Q: What are the two sequences?

A: The target is an archaeal uracil-DNA glycosylase-like domain-containing protein, possibly just one domain of it: MEKCNQCLGASNFHYGVRGKNADRSKILFVLNKPDSRTHSLFGYEAALQETKTGQQLAEILKYNGITFEDIYLTNFYKCSLSHDREPSKKEYKKCLKIFKEQIKEFKPEKIVLFGRNPYMHLFPESSKKENLEKKAGKILHLKRIPVMISLHPSTIWALRAPEKQEIHYRKIQDFLTRQ

The starting design is a 64-residue minibinder: SRREREAEELLQTLLSLGRYALRKLGMTAEEVIARVAAAGFPEDPEHAETFRRTVREMERELRQ

The two are predicted to dock like this:
Amino acid sequence: MEKCNQCLGASNFHYGVRGKNADRSKILFVLNKPDSRTHSLFGYEAALQETKTGQQLAEILKYNGITFEDIYLTNFYKCSLSHDREPSKKEYKKCLKIFKEQIKEFKPEKIVLFGRNPYMHLFPESSKKENLEKKAGKILHLKRIPVMISLHPSTIWALRAPEKQEIHYRKIQDFLTRQ
Amino acid sequence: SRREREAEELLQTLLSLGRYALRKLGMTAEEVIARVAAAGFPEDPEHAETFRRTVREMERELRQ
Repeated sequence: MEKCNQCLGASNFHYGVRGKNADRSKILFVLNKPDSRTHSLFGYEAALQETKTGQQLAEILKYNGITFEDIYLTNFYKCSLSHDREPSKKEYKKCLKIFKEQIKEFKPEKIVLFGRNPYMHLFPESSKKENLEKKAGKILHLKRIPVMISLHPSTIWALRAPEKQEIHYRKIQDFLTRQ
Repeated sequence: SRREREAEELLQTLLSLGRYALRKLGMTAEEVIARVAAAGFPEDPEHAETFRRTVREMERELRQ
């Protein structure tokens, strides 16, 4: 696959963290883009998992009785951008192509999109009709692959009340355990 | 304040990353401290001192 040099250069390109059991589970979790501040400190696994979002995602995984080893965790954008600038249309199109190649290679059986941006990137027509809040918990399809739309982990965490958070954790659990 | 909350959250993230580096990457406390400092973190001098002290304590605890 071609490296994306237009985002931040070659050294920051990374497909994500493929847990050692991900090829059995076929579960793909999709966030938006890397955090530019801490991305390079201790490697890409830490950049995805030891952040505030990663810790919040770990709580979702714990509720499901699984760990990061049981999923492929990725960002839609494969590079961090300097000063957290917004990606250009050219960068969007390139990363969309790379994401489609990533899907062809990994062949996920279940995808969870976390937050408004991955939802907009992959289902632009749906997102024009219904916002994230109305679509959260619903299942769309990329061809025949089921894709659950989810609130971002930070949004679920901000609900504070455990019973409110559990509603969203259970929707993810129900999706991941179907079949 | 918002700025203080953000600085505290960054410190906690850096400590989590430091623990990861000590345990999983096999780095020493001084290697962790040097790498984080080279990236310009933490910006708050009091947080920088707290970070150095805490990472060294984590290393000592891991040697037990």

Q: Where does the binder sit?

A: The site spans target E45, A46, E50, K52 and Q55 in helices, and R37, T38, L41, F42 and T51 in loops. Binder L17, A21, L25, M27, R35 and V36 gather around target F42, while the binder's first helix also reaches E45, E50, K52 and Q55. All structures and binding effects here are predicted from modelled interfaces, not measured.

Q: With the starting design as the template, what does V36L do?

A: Binder V36, in the second helix, rests against target F42. The variant is predicted to bind more weakly. Leucine keeps that contact and also reaches target L41, so the contacts alone don't explain the loss, though the larger side chain may fit less comfortably.

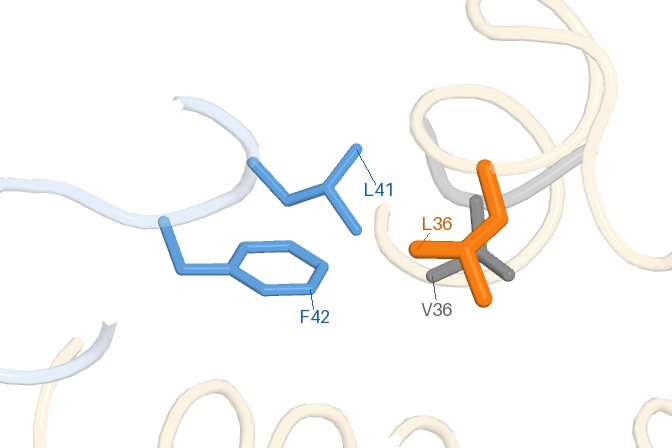
V36L beside target L41 and F42, with the old side chain in gray, the new one in orange and target residues in blue. Here and below, any dashes link polar atoms that lie close in one sampled model; the discussion ignores those that don't recur across predictions.

Q: What about K24F?

A: Binder K24, in the first helix, only grazes target E45. Predicted affinity falls. Phenylalanine finds no lasting partner, and binder Y20 loses its contact with E45. A nonpolar ring probably suits this acidic edge less well than lysine does.

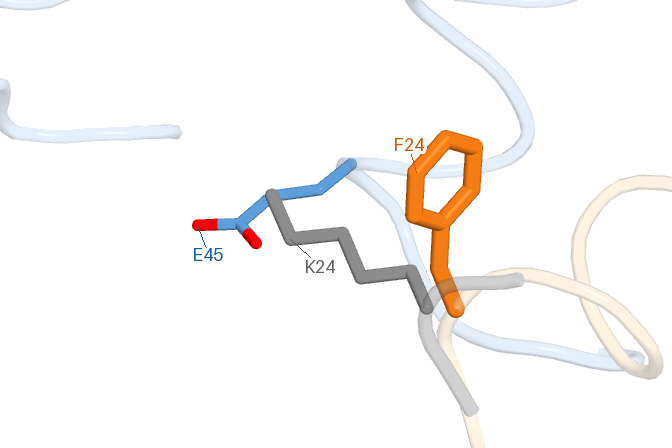
K24F with target E45.

Q: And F41L?

A: Binder F41 sits in a loop and leans on target R37. This variant is expected to be a stronger binder, and it becomes the template. Leucine touches the same arginine, so no new partner accounts for the gain. The smaller side chain may simply settle better there.

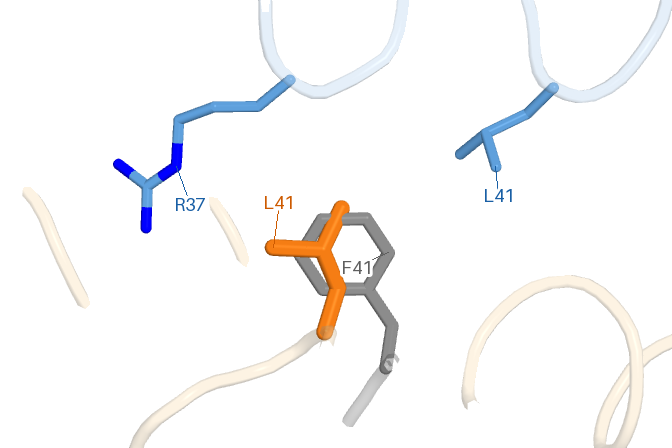
The binder's F41L mutation with target R37 and L41.

Q: How does E9R fare?

A: Binder E9, in the first helix, lies against target K52 and forms a salt bridge with it. With arginine, predicted affinity falls. The new side chain makes no stable contact with the target, probably because a pair of opposite charges has become a pair of like charges.

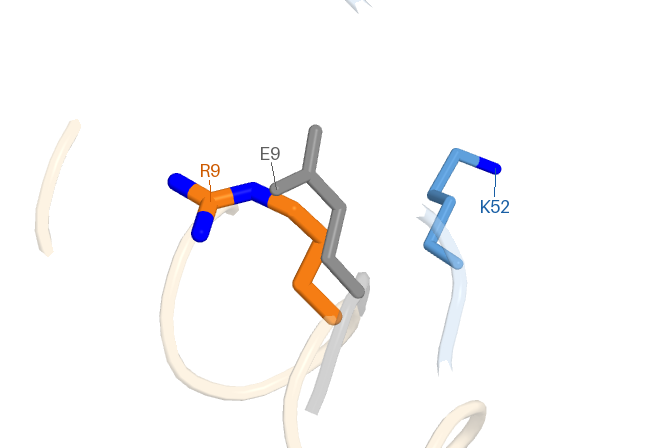
E9R with target K52.

Q: What happens with E9K?

A: The template still has E9 paired with target K52, and the lysine variant is predicted to bind far more weakly. It too fails to engage the target. Both results suggest that this position needs a negative charge, although the contacts don't show why lysine costs more than arginine.

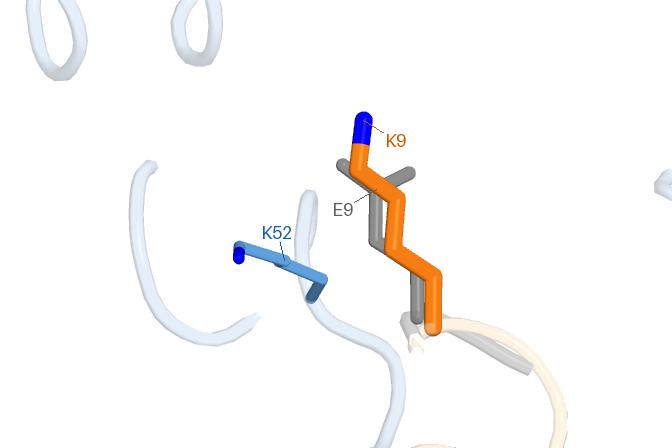
E9K with target K52.

Q: What does E43L do?

A: Binder E43 is a loop residue with no persistent target contact. The variant is expected to be a weaker binder. Leucine makes no such contact either, leaving the cause unclear. One possibility is that the glutamate's charge helps from a distance, since target R37 is in the vicinity.

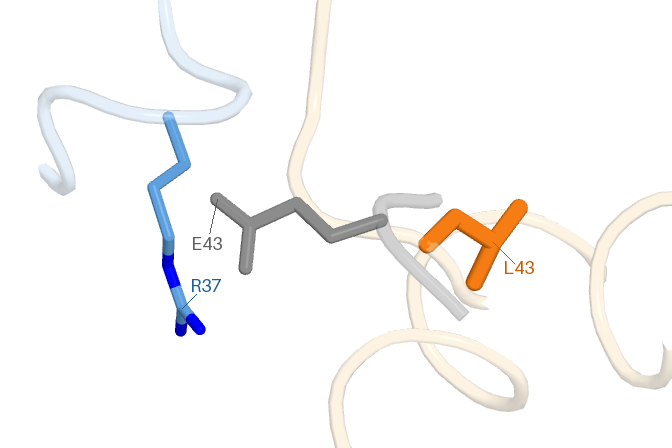
E43L with target R37.

Q: And R35L?

A: Binder R35, in the second helix, donates a hydrogen bond to the backbone of target L41 and lies along both L41 and F42. Predicted affinity falls sharply. The variant has no reliably modelled binding position, so its contacts can't be read. Leucine is shorter and its side chain cannot hydrogen-bond, which suggests that arginine's reach and polar tip help anchor this target loop.

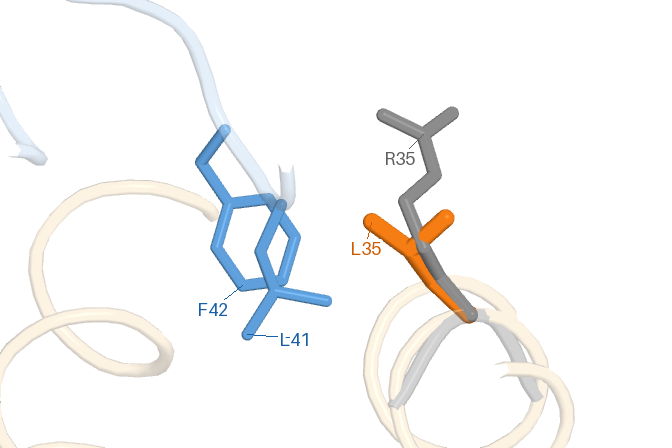
R35L, laid onto the template's pose, with target L41 and F42.

Q: What about Y20L?

A: In this template, binder Y20 extends from the first helix onto target A46 and E50. The mutation gives what is expected to be a much weaker binder. Here too, the placement on the target is uncertain. A plausible reason is that leucine cannot cover the surface that a broad, flat ring does.

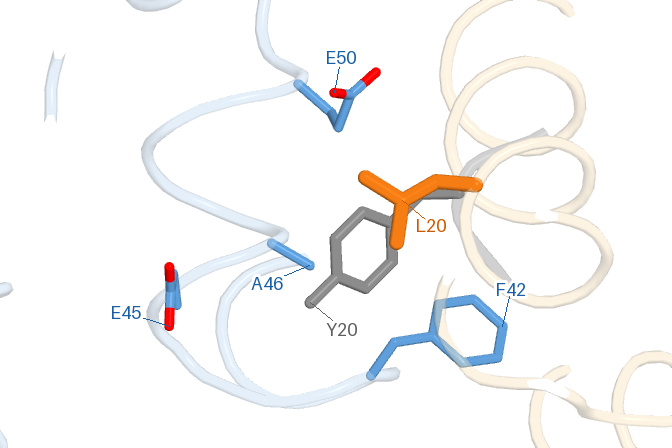
Y20L with target F42, E45, A46 and E50.

Q: How does L25F compare?

A: Binder L25, at the end of the first helix, is part of the cluster around target F42. The variant is predicted to bind more weakly. Phenylalanine still touches F42, but its rigid ring may match the available space less well than leucine does.

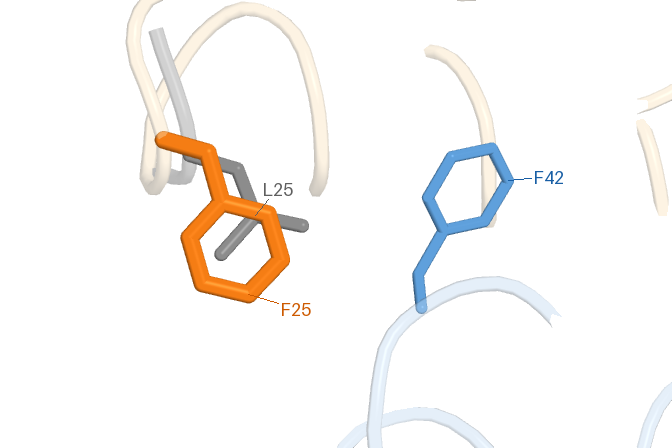
L25F with target F42.

Q: What happens with T13R?

A: Binder T13, in the first helix, lightly brushes target T38, E50, T51 and K52. There is a large fall in predicted affinity. Arginine forms a salt bridge with target D35 and contacts T38, but binder E9 loses its salt bridge to K52, and binder S16 its hydrogen bond to Q55. Fitting in the long side chain seems to disturb more than the new pairing repays.

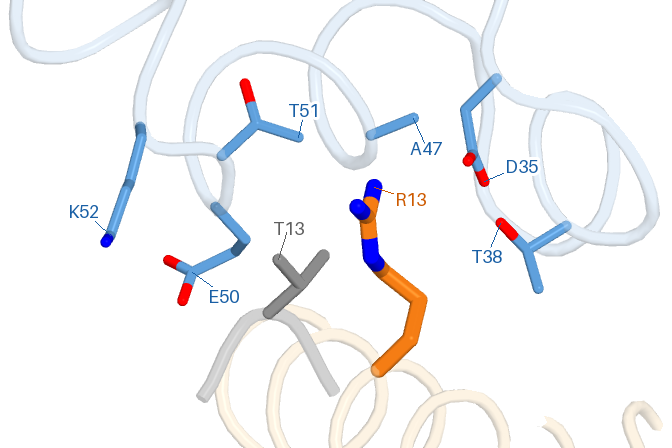
T13R with target D35, T38, A47, E50, T51 and K52.

Q: And S16R?

A: Binder S16, a turn further along the helix, hydrogen-bonds to target Q55 and E50, including the E50 backbone. Predicted affinity rises, so S16R joins F41L in the template. Arginine keeps the backbone bond and now lies against Q55 in place of serine's other bonds. Binder Y20 also gains a hydrogen bond to target E45. The benefit may come from the longer side chain covering more surface while bringing positive charge near acidic E50.

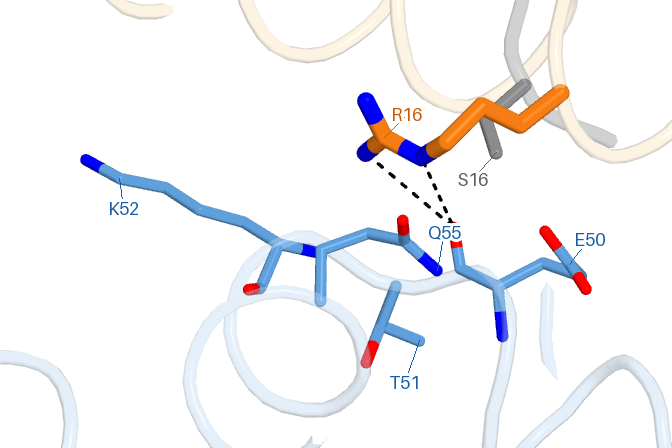
S16R with target E50, T51, K52 and Q55.

Q: What does L25S do?

A: Binder L25 still sits against target F42. With serine there, the design is predicted to bind much more weakly. The small polar side chain no longer holds contact with the target, probably leaving part of the F42 ring uncovered. Taken with L25F, this points to a medium-sized hydrophobic residue as the best fit.

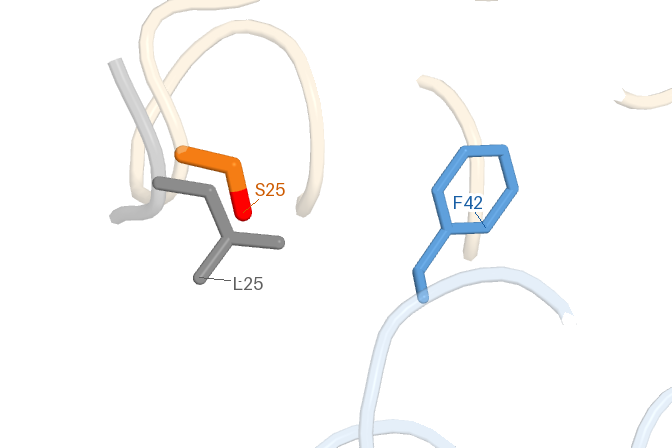
L25S with target F42.

Q: What about Y20W?

A: Binder Y20 now covers target E45, A46 and E50 and hydrogen-bonds to E45. Predicted affinity is about the same, and the template keeps tyrosine. Tryptophan covers the same residues without the hydrogen bond, suggesting that a broad aromatic surface matters more than the hydroxyl.

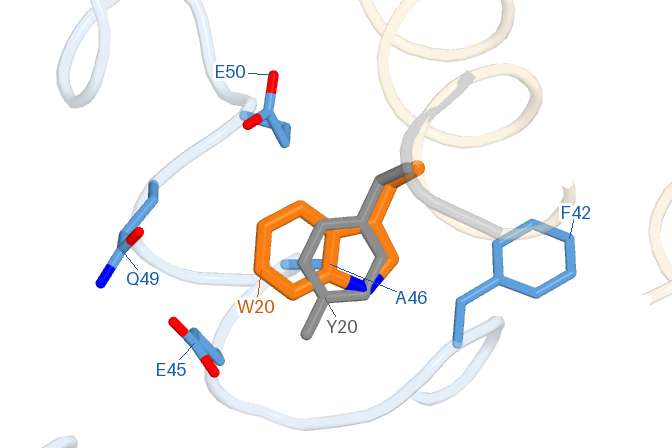
Y20W with target F42, E45, A46, Q49 and E50.

Q: How does Y20L fare with R16 in the template?

A: It again replaces the tyrosine, which here spans target E45, A46 and E50 and bonds to E45. The variant is expected to be a far weaker binder. Leucine touches A46 and E50 but loses E45 altogether. Since tryptophan is tolerated and leucine is costly in both templates, ring size and shape are the likely requirement.

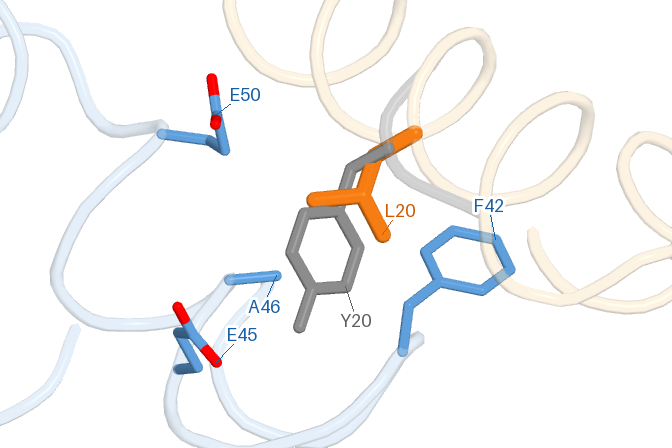
Y20L in the R16 template, with target F42, E45, A46 and E50.

Q: And E31Q?

A: Binder E31, in the second helix, has no lasting contact with the target. Predicted affinity is essentially unchanged, and the mutation is not carried forward. Glutamine also stays clear of the target. The hydrogen bond from binder Y20 to target E45 disappears, another hint that this bond contributes little.

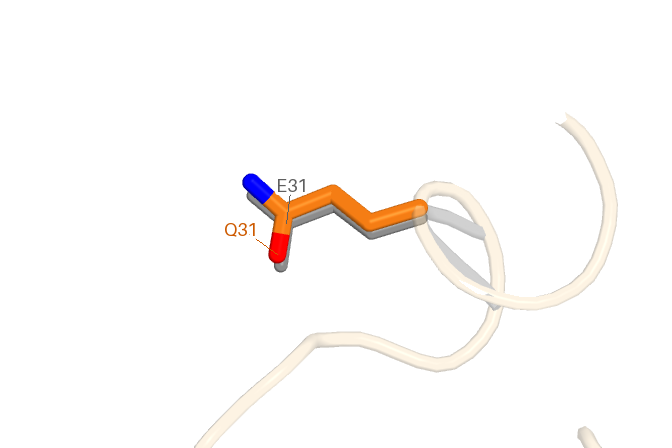
E31Q, with no target residue close enough to be drawn.

Q: Which design comes out best overall?

A: The one carrying S16R/F41L. It is predicted to bind far more tightly than the starting design, and its interface is modelled with confidence. Its sequence is: SRREREAEELLQTLLRLGRYALRKLGMTAEEVIARVAAAGLPEDPEHAETFRRTVREMERELRQ

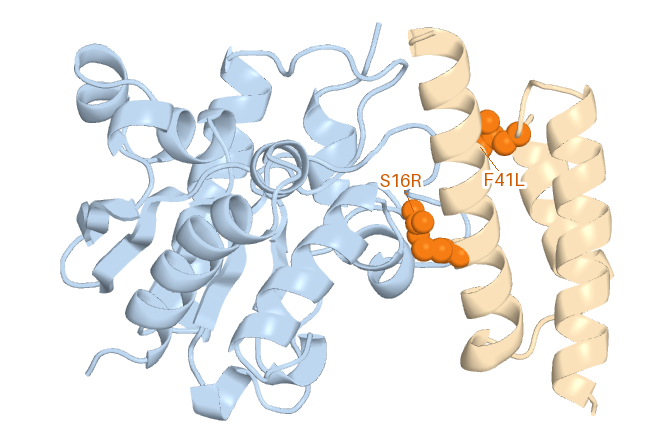
The whole final complex, with the target in pale blue, the binder in pale orange and the S16R/F41L side chains as orange spheres.

Q: What does this target want from a binder?

A: The predictions favor a close-fitting, mostly hydrophobic cradle for target F42, built from binder L17, A21, L25, M27 and V36. Leucine is preferred at 25 and valine at 36, while the roles of L17, A21 and M27 rest on their modelled contacts alone. Binder R35 completes the cradle and bonds to the backbone of target L41.

Along the binder's first helix, they favor glutamate at 9 facing target K52, arginine at 16 against E50 and Q55, and a large aromatic, tyrosine or tryptophan, at 20 over E45, A46 and E50. In the binder's loop, leucine at 41 is preferred to phenylalanine against target R37.

They argue against positive charge at binder position 9, a long arginine at 13, extra bulk at 25 or 36, and a small polar residue at 25. Leucine is a poor substitute for Y20 or R35, and making K24 or E43 hydrophobic also lowers predicted affinity. As V36L and T13R suggest, a new contact is worth having only if the surrounding fit survives.